# A minibinder against a Bacillales spermine/spermidine acetyltransferase

A phenylalanine projects from a helix of this acetyltransferase, within reach of three side chains of the starting 93-residue minibinder. Around it lie small alanines and serines, several arginines, and an acidic strand that runs into a glycine loop. All structures and outcomes here are a model's predictions, and none has been checked by experiment.

Target sequence: MIRKMEERDIPAVRQVAAESWHDTYEGIIPRGIRERFLSAAYSPASLKRRLEQSILYVAEHHDTVVGFANFSRLPDTGDAELSAIYLLPAYQGRGLGTALLESGIGELSGAERLYITVERENRNGIRFYQASGFSTVDEFEEDFGGHTLNSIRMMRSLR

Starting binder: MELDKYQIEYIREFLLEKGMSEDEASEDNVYKLAQTVFLYLKNGGRLRKIDIEKVKEFAKKLGMSDEFGKIAAKFIKMNPQFLRENFEPYVNE

Computed backbone of the complex, before any changes:
Amino acid sequence: MIRKMEERDIPAVRQVAAESWHDTYEGIIPRGIRERFLSAAYSPASLKRRLEQSILYVAEHHDTVVGFANFSRLPDTGDAELSAIYLLPAYQGRGLGTALLESGIGELSGAERLYITVERENRNGIRFYQASGFSTVDEFEEDFGGHTLNSIRMMRSLR
Amino acid sequence: MELDKYQIEYIREFLLEKGMSEDEASEDNVYKLAQTVFLYLKNGGRLRKIDIEKVKEFAKKLGMSDEFGKIAAKFIKMNPQFLRENFEPYVNE
Repeated sequence: MIRKMEERDIPAVRQVAAESWHDTYEGIIPRGIRERFLSAAYSPASLKRRLEQSILYVAEHHDTVVGFANFSRLPDTGDAELSAIYLLPAYQGRGLGTALLESGIGELSGAERLYITVERENRNGIRFYQASGFSTVDEFEEDFGGHTLNSIRMMRSLR
Repeated sequence: MELDKYQIEYIREFLLEKGMSEDEASEDNVYKLAQTVFLYLKNGGRLRKIDIEKVKEFAKKLGMSDEFGKIAAKFIKMNPQFLRENFEPYVNE
């Protein structure tokens, strides 16, 4: 089941983010850098602010949150960003990512384009976005806590 | 702007890595850095085409030095995902 995230979901979303990140970025981002990032970016205060200022959906299985997605509108355009989409590893490949994505898009009325940024070595993520109608529009290096990532920016037309 | 203890420590560790002493990486300076970054983003600043002089202007408005402004610009360059995750909806690519 896909539903809007609520404040009570914060502990579960923090756990999903941690488990998914450690699985996804093993061998790509050093563990200590991942841990520092997750602690701050997925703190209770950060998630509470995102609930108030952005669009958040959760995926549930038997009353357990197993995934989430975070969307926001970009300033000054009418475009949107998918800033995060994660599932517990055991729940990937079951259509839940697509359900999260389409639920969030349903709340983005009026938006013309949806953007994401994904690391080049996250091949499963890239395949998911390609299958979901995203195409590459830019590639660049960026820093991540002192580690260099090779990022791909992708876009899907919502019109 | 409020920061929780995890956000404070994340920024503080950055300041220490950039050569600030334990005393210089104070909570007040953590908040000054966060406020500088917030003003930059809220006023249309971009993550990938950083206008360093604009960052320095906002640091100056908060009573901070040109050198502090350069450190804030480095924070923006080195922590794009932290900003995407914590400064929505103000983030511009």

The binder meets the target mainly through helices 1 and 5 and the end of helix 4. Each variant is compared with the working design, the best one up to that point.

## The glycine loop and the helical face

Met78Arg alters the binder's helix 4, where methionine rests against the target's Asp143 and makes a backbone-to-backbone hydrogen bond with Gly145. The edit is predicted to destabilize the complex greatly. The model cannot place this variant with confidence, so there are no reliable contacts to explain why.

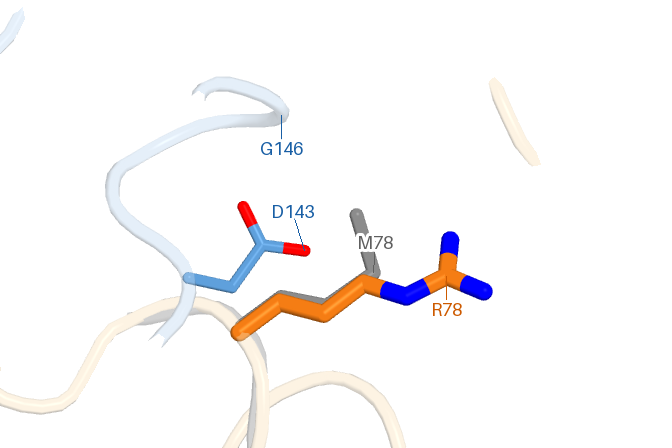
Met78Arg, overlaid on the earlier design's pose near the target's Asp143 and Gly146, with the old side chain gray, the new one orange and target residues blue. Dashes in these pictures mark polar contacts in a single prediction; a bond that most other predictions lack is treated as absent in the text.

Tyr10Trp enlarges a ring on binder helix 1 that lies against the target's Arg36 and Ala40. By the model, this variant is less likely to bind. Its position on the target is uncertain too; the bulkier indole may fit poorly, but that is a guess.

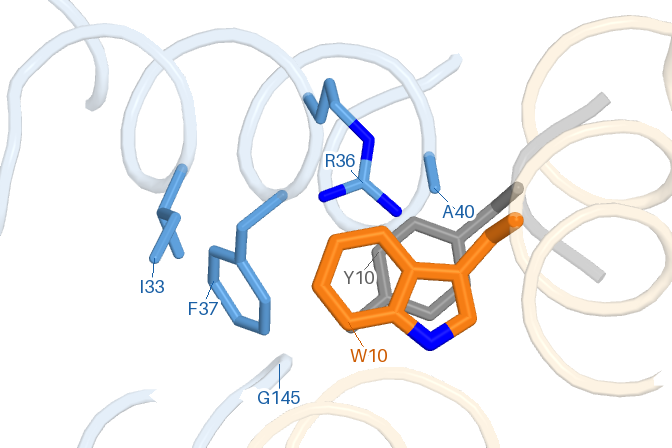
Tyr10Trp with the target's Ile33, Arg36, Phe37, Ala40 and Gly145.

Lys77Ala shortens a helix 4 side chain that only grazes the target's Asp143. The prediction is a less stable complex, again without a dependable pose. Losing a positive charge near an acidic strand could matter, though so faint a contact explains little. The starting binder remains the working design.

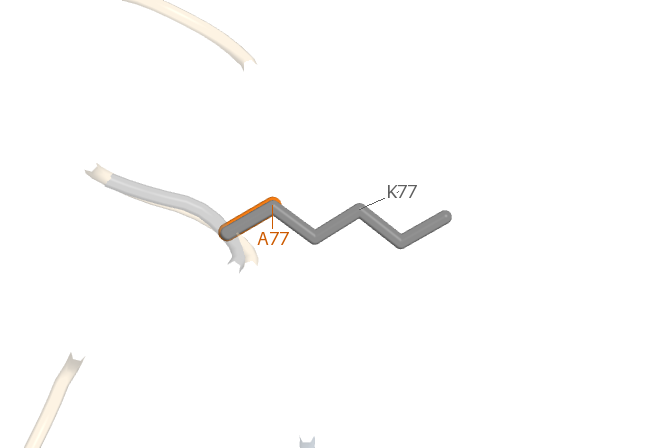
Lys77Ala overlaid on the earlier design's pose, with no target residue near enough to draw.

Gln7Glu puts a charge on binder helix 1, where glutamine leans on the target's Ala40. This edit is predicted to stabilize the complex greatly. Glu7 forms a salt bridge with the target's Arg49. Meanwhile the binder's Tyr6 trades contact with Ser39 for Pro44, and its Asn86 loses a backbone hydrogen bond to Arg49. Since glutamate is nearly the same shape as glutamine, the new charge pair is the likely source of the gain. Glu7 joins the working design.

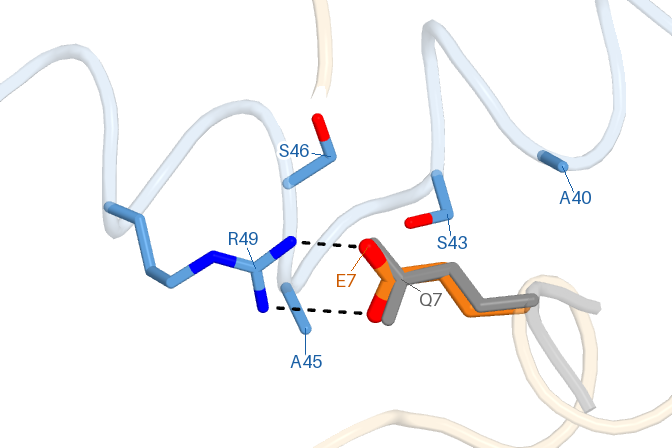
Gln7Glu with the target's Ala40, Ser43, Ala45, Ser46 and Arg49.

Met78Arg now comes on the Glu7 background, with methionine still against the target's Asp143 and bonded through its backbone to Gly145. Here the variant is more likely to bind, by the model. Arg78 keeps the backbone bond, forms a salt bridge with Asp143 and lies along Gly145 and Gly146. Elsewhere, the binder's Arg84 gains contact with Thr117, while its Glu13 loses a salt bridge to Arg36 and its Glu85 leaves Phe37.

The same edit has thus given opposite results. Perhaps Glu7 settles the binder well enough for arginine to find its partner, although the contacts cannot establish this. Arg78 is carried forward.

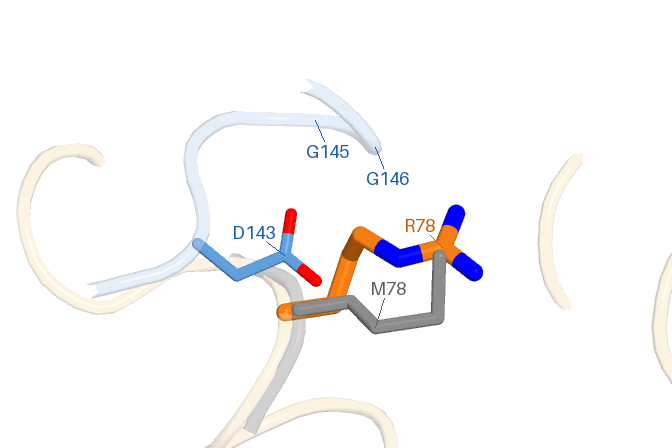
Met78Arg with the target's Asp143, Gly145 and Gly146.

Arg78Asp reverses the charge of the binder residue that pairs with the target's Asp143 and covers the two glycines. A large destabilization is predicted. The backbone bond to Gly145 survives, but the salt bridge and glycine packing go, and two carboxylates now sit close together. Their repulsion probably compounds the loss.

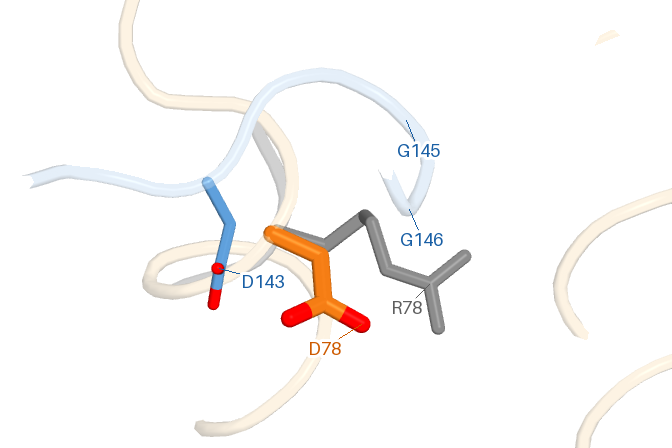
Arg78Asp with the target's Asp143, Gly145 and Gly146.

Glu7Trp places a large aromatic group where the binder's glutamate touches Ala40 and pairs with Arg49 of the target. The model makes this variant less likely to bind. Trp7 hydrogen-bonds to Ser46, and the binder's Gln81 and Glu85 pick up contacts with Ser83, but its Asp4, Tyr6 and Glu93 each lose an interaction. The new contacts apparently do not make up for these and the missing salt bridge.

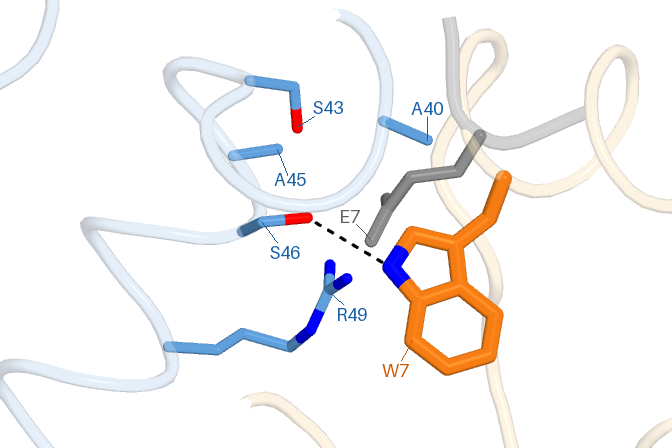
Glu7Trp with the target's Ala40, Ser43, Ala45, Ser46 and Arg49.

Arg78His puts a shorter, mostly neutral side chain in place of the binder's arginine, which engages the target's Asp143, Gly145 and Gly146. The complex is predicted to be far less stable. His78 touches Asp143 and hydrogen-bonds to it, but the salt bridge and all the glycine contacts disappear, and packing shifts along binder helix 5. Together with the aspartate result, this suggests that the loop is best served by both reach and positive charge.

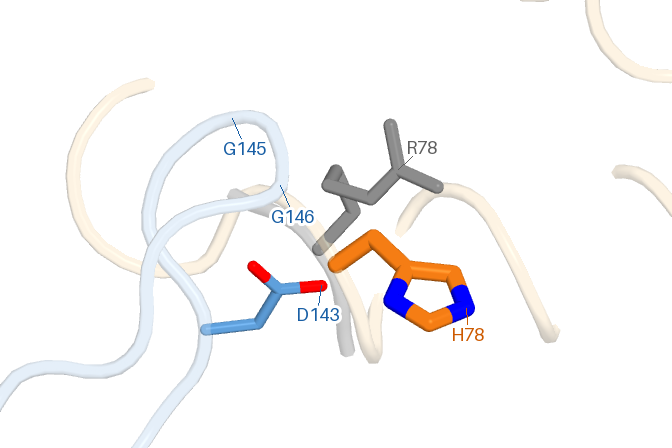
Arg78His with the target's Asp143, Gly145 and Gly146.

Tyr6Trp widens the helix 1 ring that sits on the target's Ser43 and Pro44. It is predicted to destabilize the complex. Trp6 keeps both contacts and adds Ser39, while the binder's Arg84 slips off Thr117. These changes offer no clear explanation, but touching more of the target evidently need not help. The working design still carries just Glu7 and Arg78 as edits.

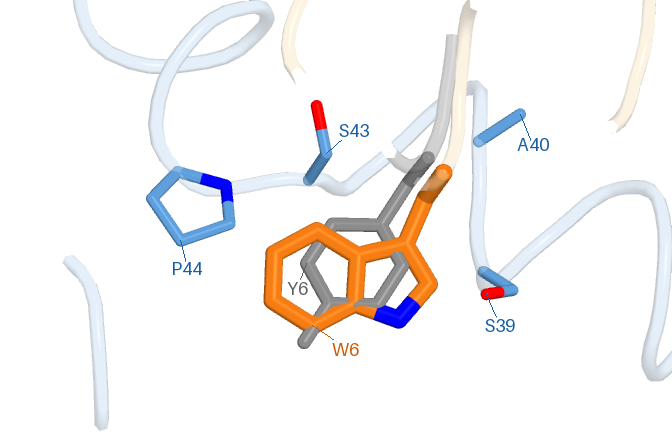
Tyr6Trp with the target's Ser39, Ala40, Ser43 and Pro44.

## The serine-rich strands

Glu88Gly removes a side chain from binder helix 5 that, in the working design, hydrogen-bonds to the target's Ser54, Asn70 and Ser83 and rests on Ser72. The variant is more likely to bind, by the model. Gly88 merely brushes Ser72, Arg73 and Leu74, while the neighboring binder residue, Pro89, settles onto Ser72. Stripping water from a carboxylate is costly, and bonds to neutral partners may not have repaid that cost. Glycine may also give the helix end room to adjust. Gly88 enters the working design.

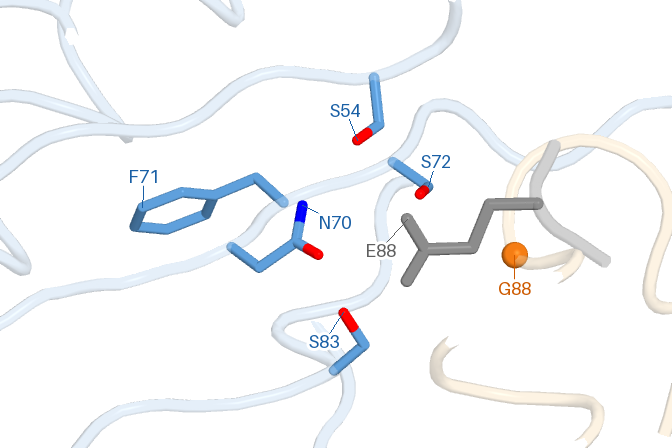
Glu88Gly with the target's Ser54, Asn70, Phe71, Ser72 and Ser83.

## Charged residues around the rim

Glu13Asp shortens an acid on binder helix 1 that by now makes only glancing contact with the target's Arg36. Predicted stability is essentially unchanged. Asp13 has no persistent target contact, and there was probably little left to lose. The working design keeps Glu13.

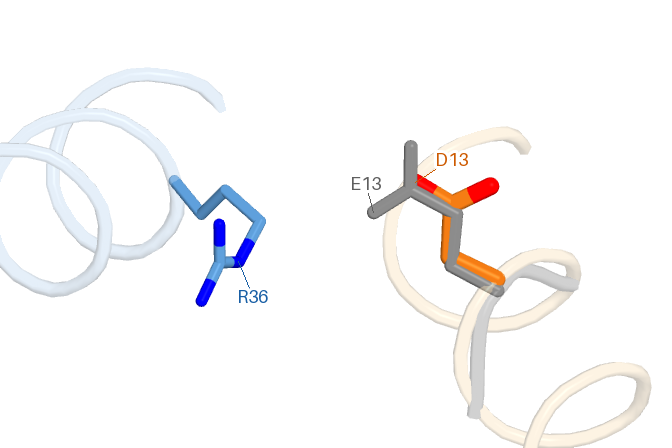
Glu13Asp with the target's Arg36.

Arg48Val alters a binder loop where arginine forms a salt bridge with the target's Asp138 and lies against Phe140. By the model, binding becomes much less likely. Val48 still touches Phe140 but cannot pair with Asp138. The binder's Arg84 also ceases to sit near the like-charged Arg153, yet any relief is outweighed. The salt bridge, perhaps with arginine's broader cover of the ring, seems to be what counts.

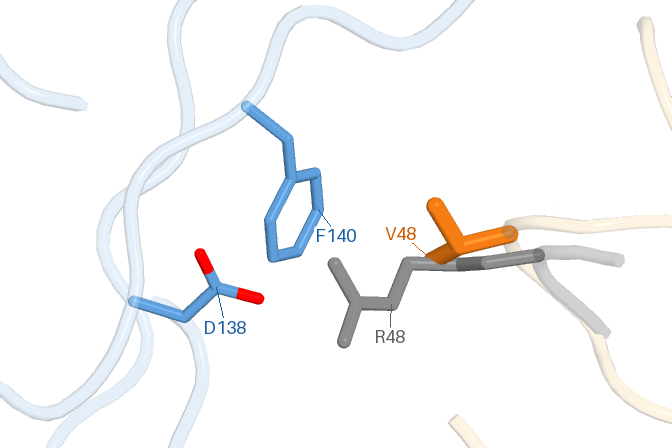
Arg48Val with the target's Asp138 and Phe140.

Glu7Asp keeps the charge but removes one methylene from the binder's partner for the target's Arg49. The edit is predicted to destabilize the complex. Asp7 hydrogen-bonds to Ser43 and Ser46 instead, and the binder's Phe87 comes to rest on Arg49. Aspartate appears too short to make the salt bridge, so charge alone is not enough.

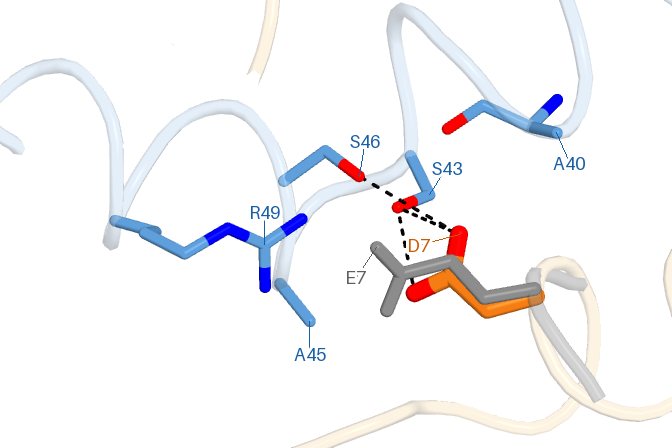
Glu7Asp with the target's Ala40, Ser43, Ala45, Ser46 and Arg49.

Glu7Ala cuts that same partner of Arg49 back to a methyl group. This variant is less likely to bind, according to the model. Ala7 scarcely reaches the target's Ala40, and a new hydrogen bond from the binder's Gln81 to the Ser83 backbone does not appear to compensate. Glutamine, tryptophan, aspartate and alanine all lack the salt bridge and all fall short of glutamate, which points to that bridge as the cause.

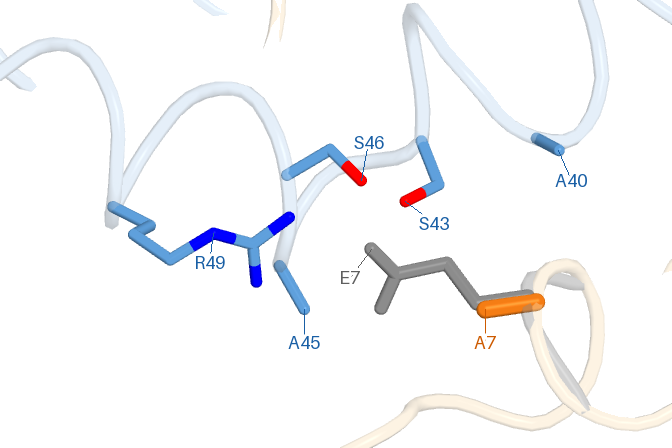
Glu7Ala with the target's Ala40, Ser43, Ala45, Ser46 and Arg49.

Glu13Ser removes the charge from the binder side chain that skims the target's Arg36. The model finds the variant about as likely to bind as the working design. Like aspartate, serine makes no lasting contact, suggesting that this position contributes little on this background. Glu13 stays.

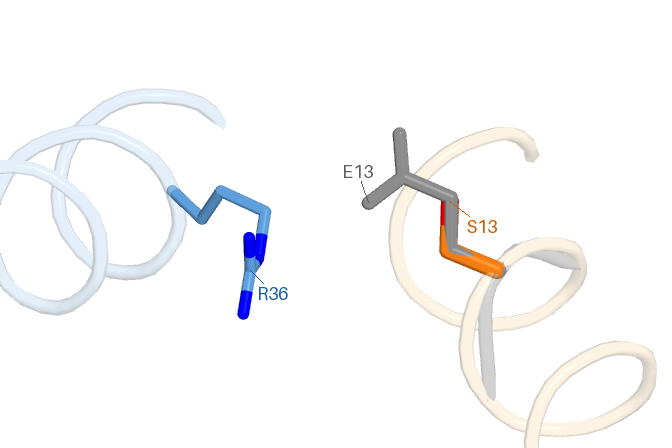
Glu13Ser with the target's Arg36.

## The whole interface

The best design overall is Gln7Glu + Met78Arg + Glu88Gly. It is predicted to form a far more stable complex than the starting binder, and its interface is modelled with confidence.

Final binder: MELDKYEIEYIREFLLEKGMSEDEASEDNVYKLAQTVFLYLKNGGRLRKIDIEKVKEFAKKLGMSDEFGKIAAKFIKRNPQFLRENFGPYVNE

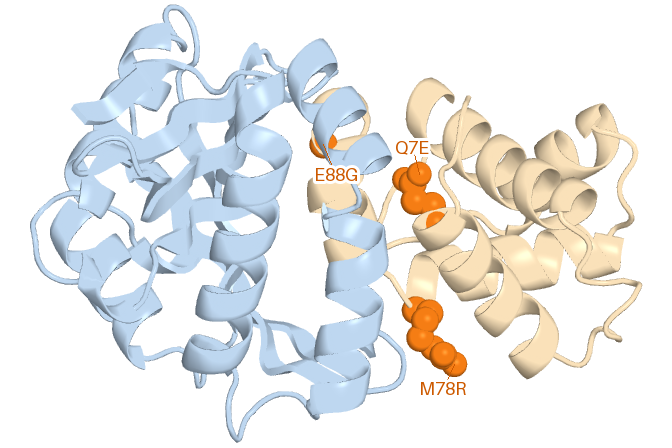
The whole final complex, with the target pale blue, the binder pale orange and the side chains that differ from the start as orange spheres.

The predictions favor long, charged binder side chains at three separate points: Glu7 for the target's Arg49, Arg48 for Asp138 and Phe140, and Arg78 for Asp143 and the glycine loop. Arg78 helps only in designs that already carry Glu7. Between these points, binder helix 5 sets Gln81 and Phe82 against the target's Phe37, Arg84 against Glu142, and Glu85 against Tyr42 and Arg50, though no variant edits these positions.

The model prefers glycine to glutamate at binder position 88, and accepts glutamate, aspartate or serine at 13. It disfavors tryptophan in place of Tyr6 or Tyr10 and alanine in place of Lys77, although the last two results come without reliable poses. Above all, the predictions argue against shortening or neutralizing the side chains at 7, 48 and 78, or placing an acid beside the target's Asp143.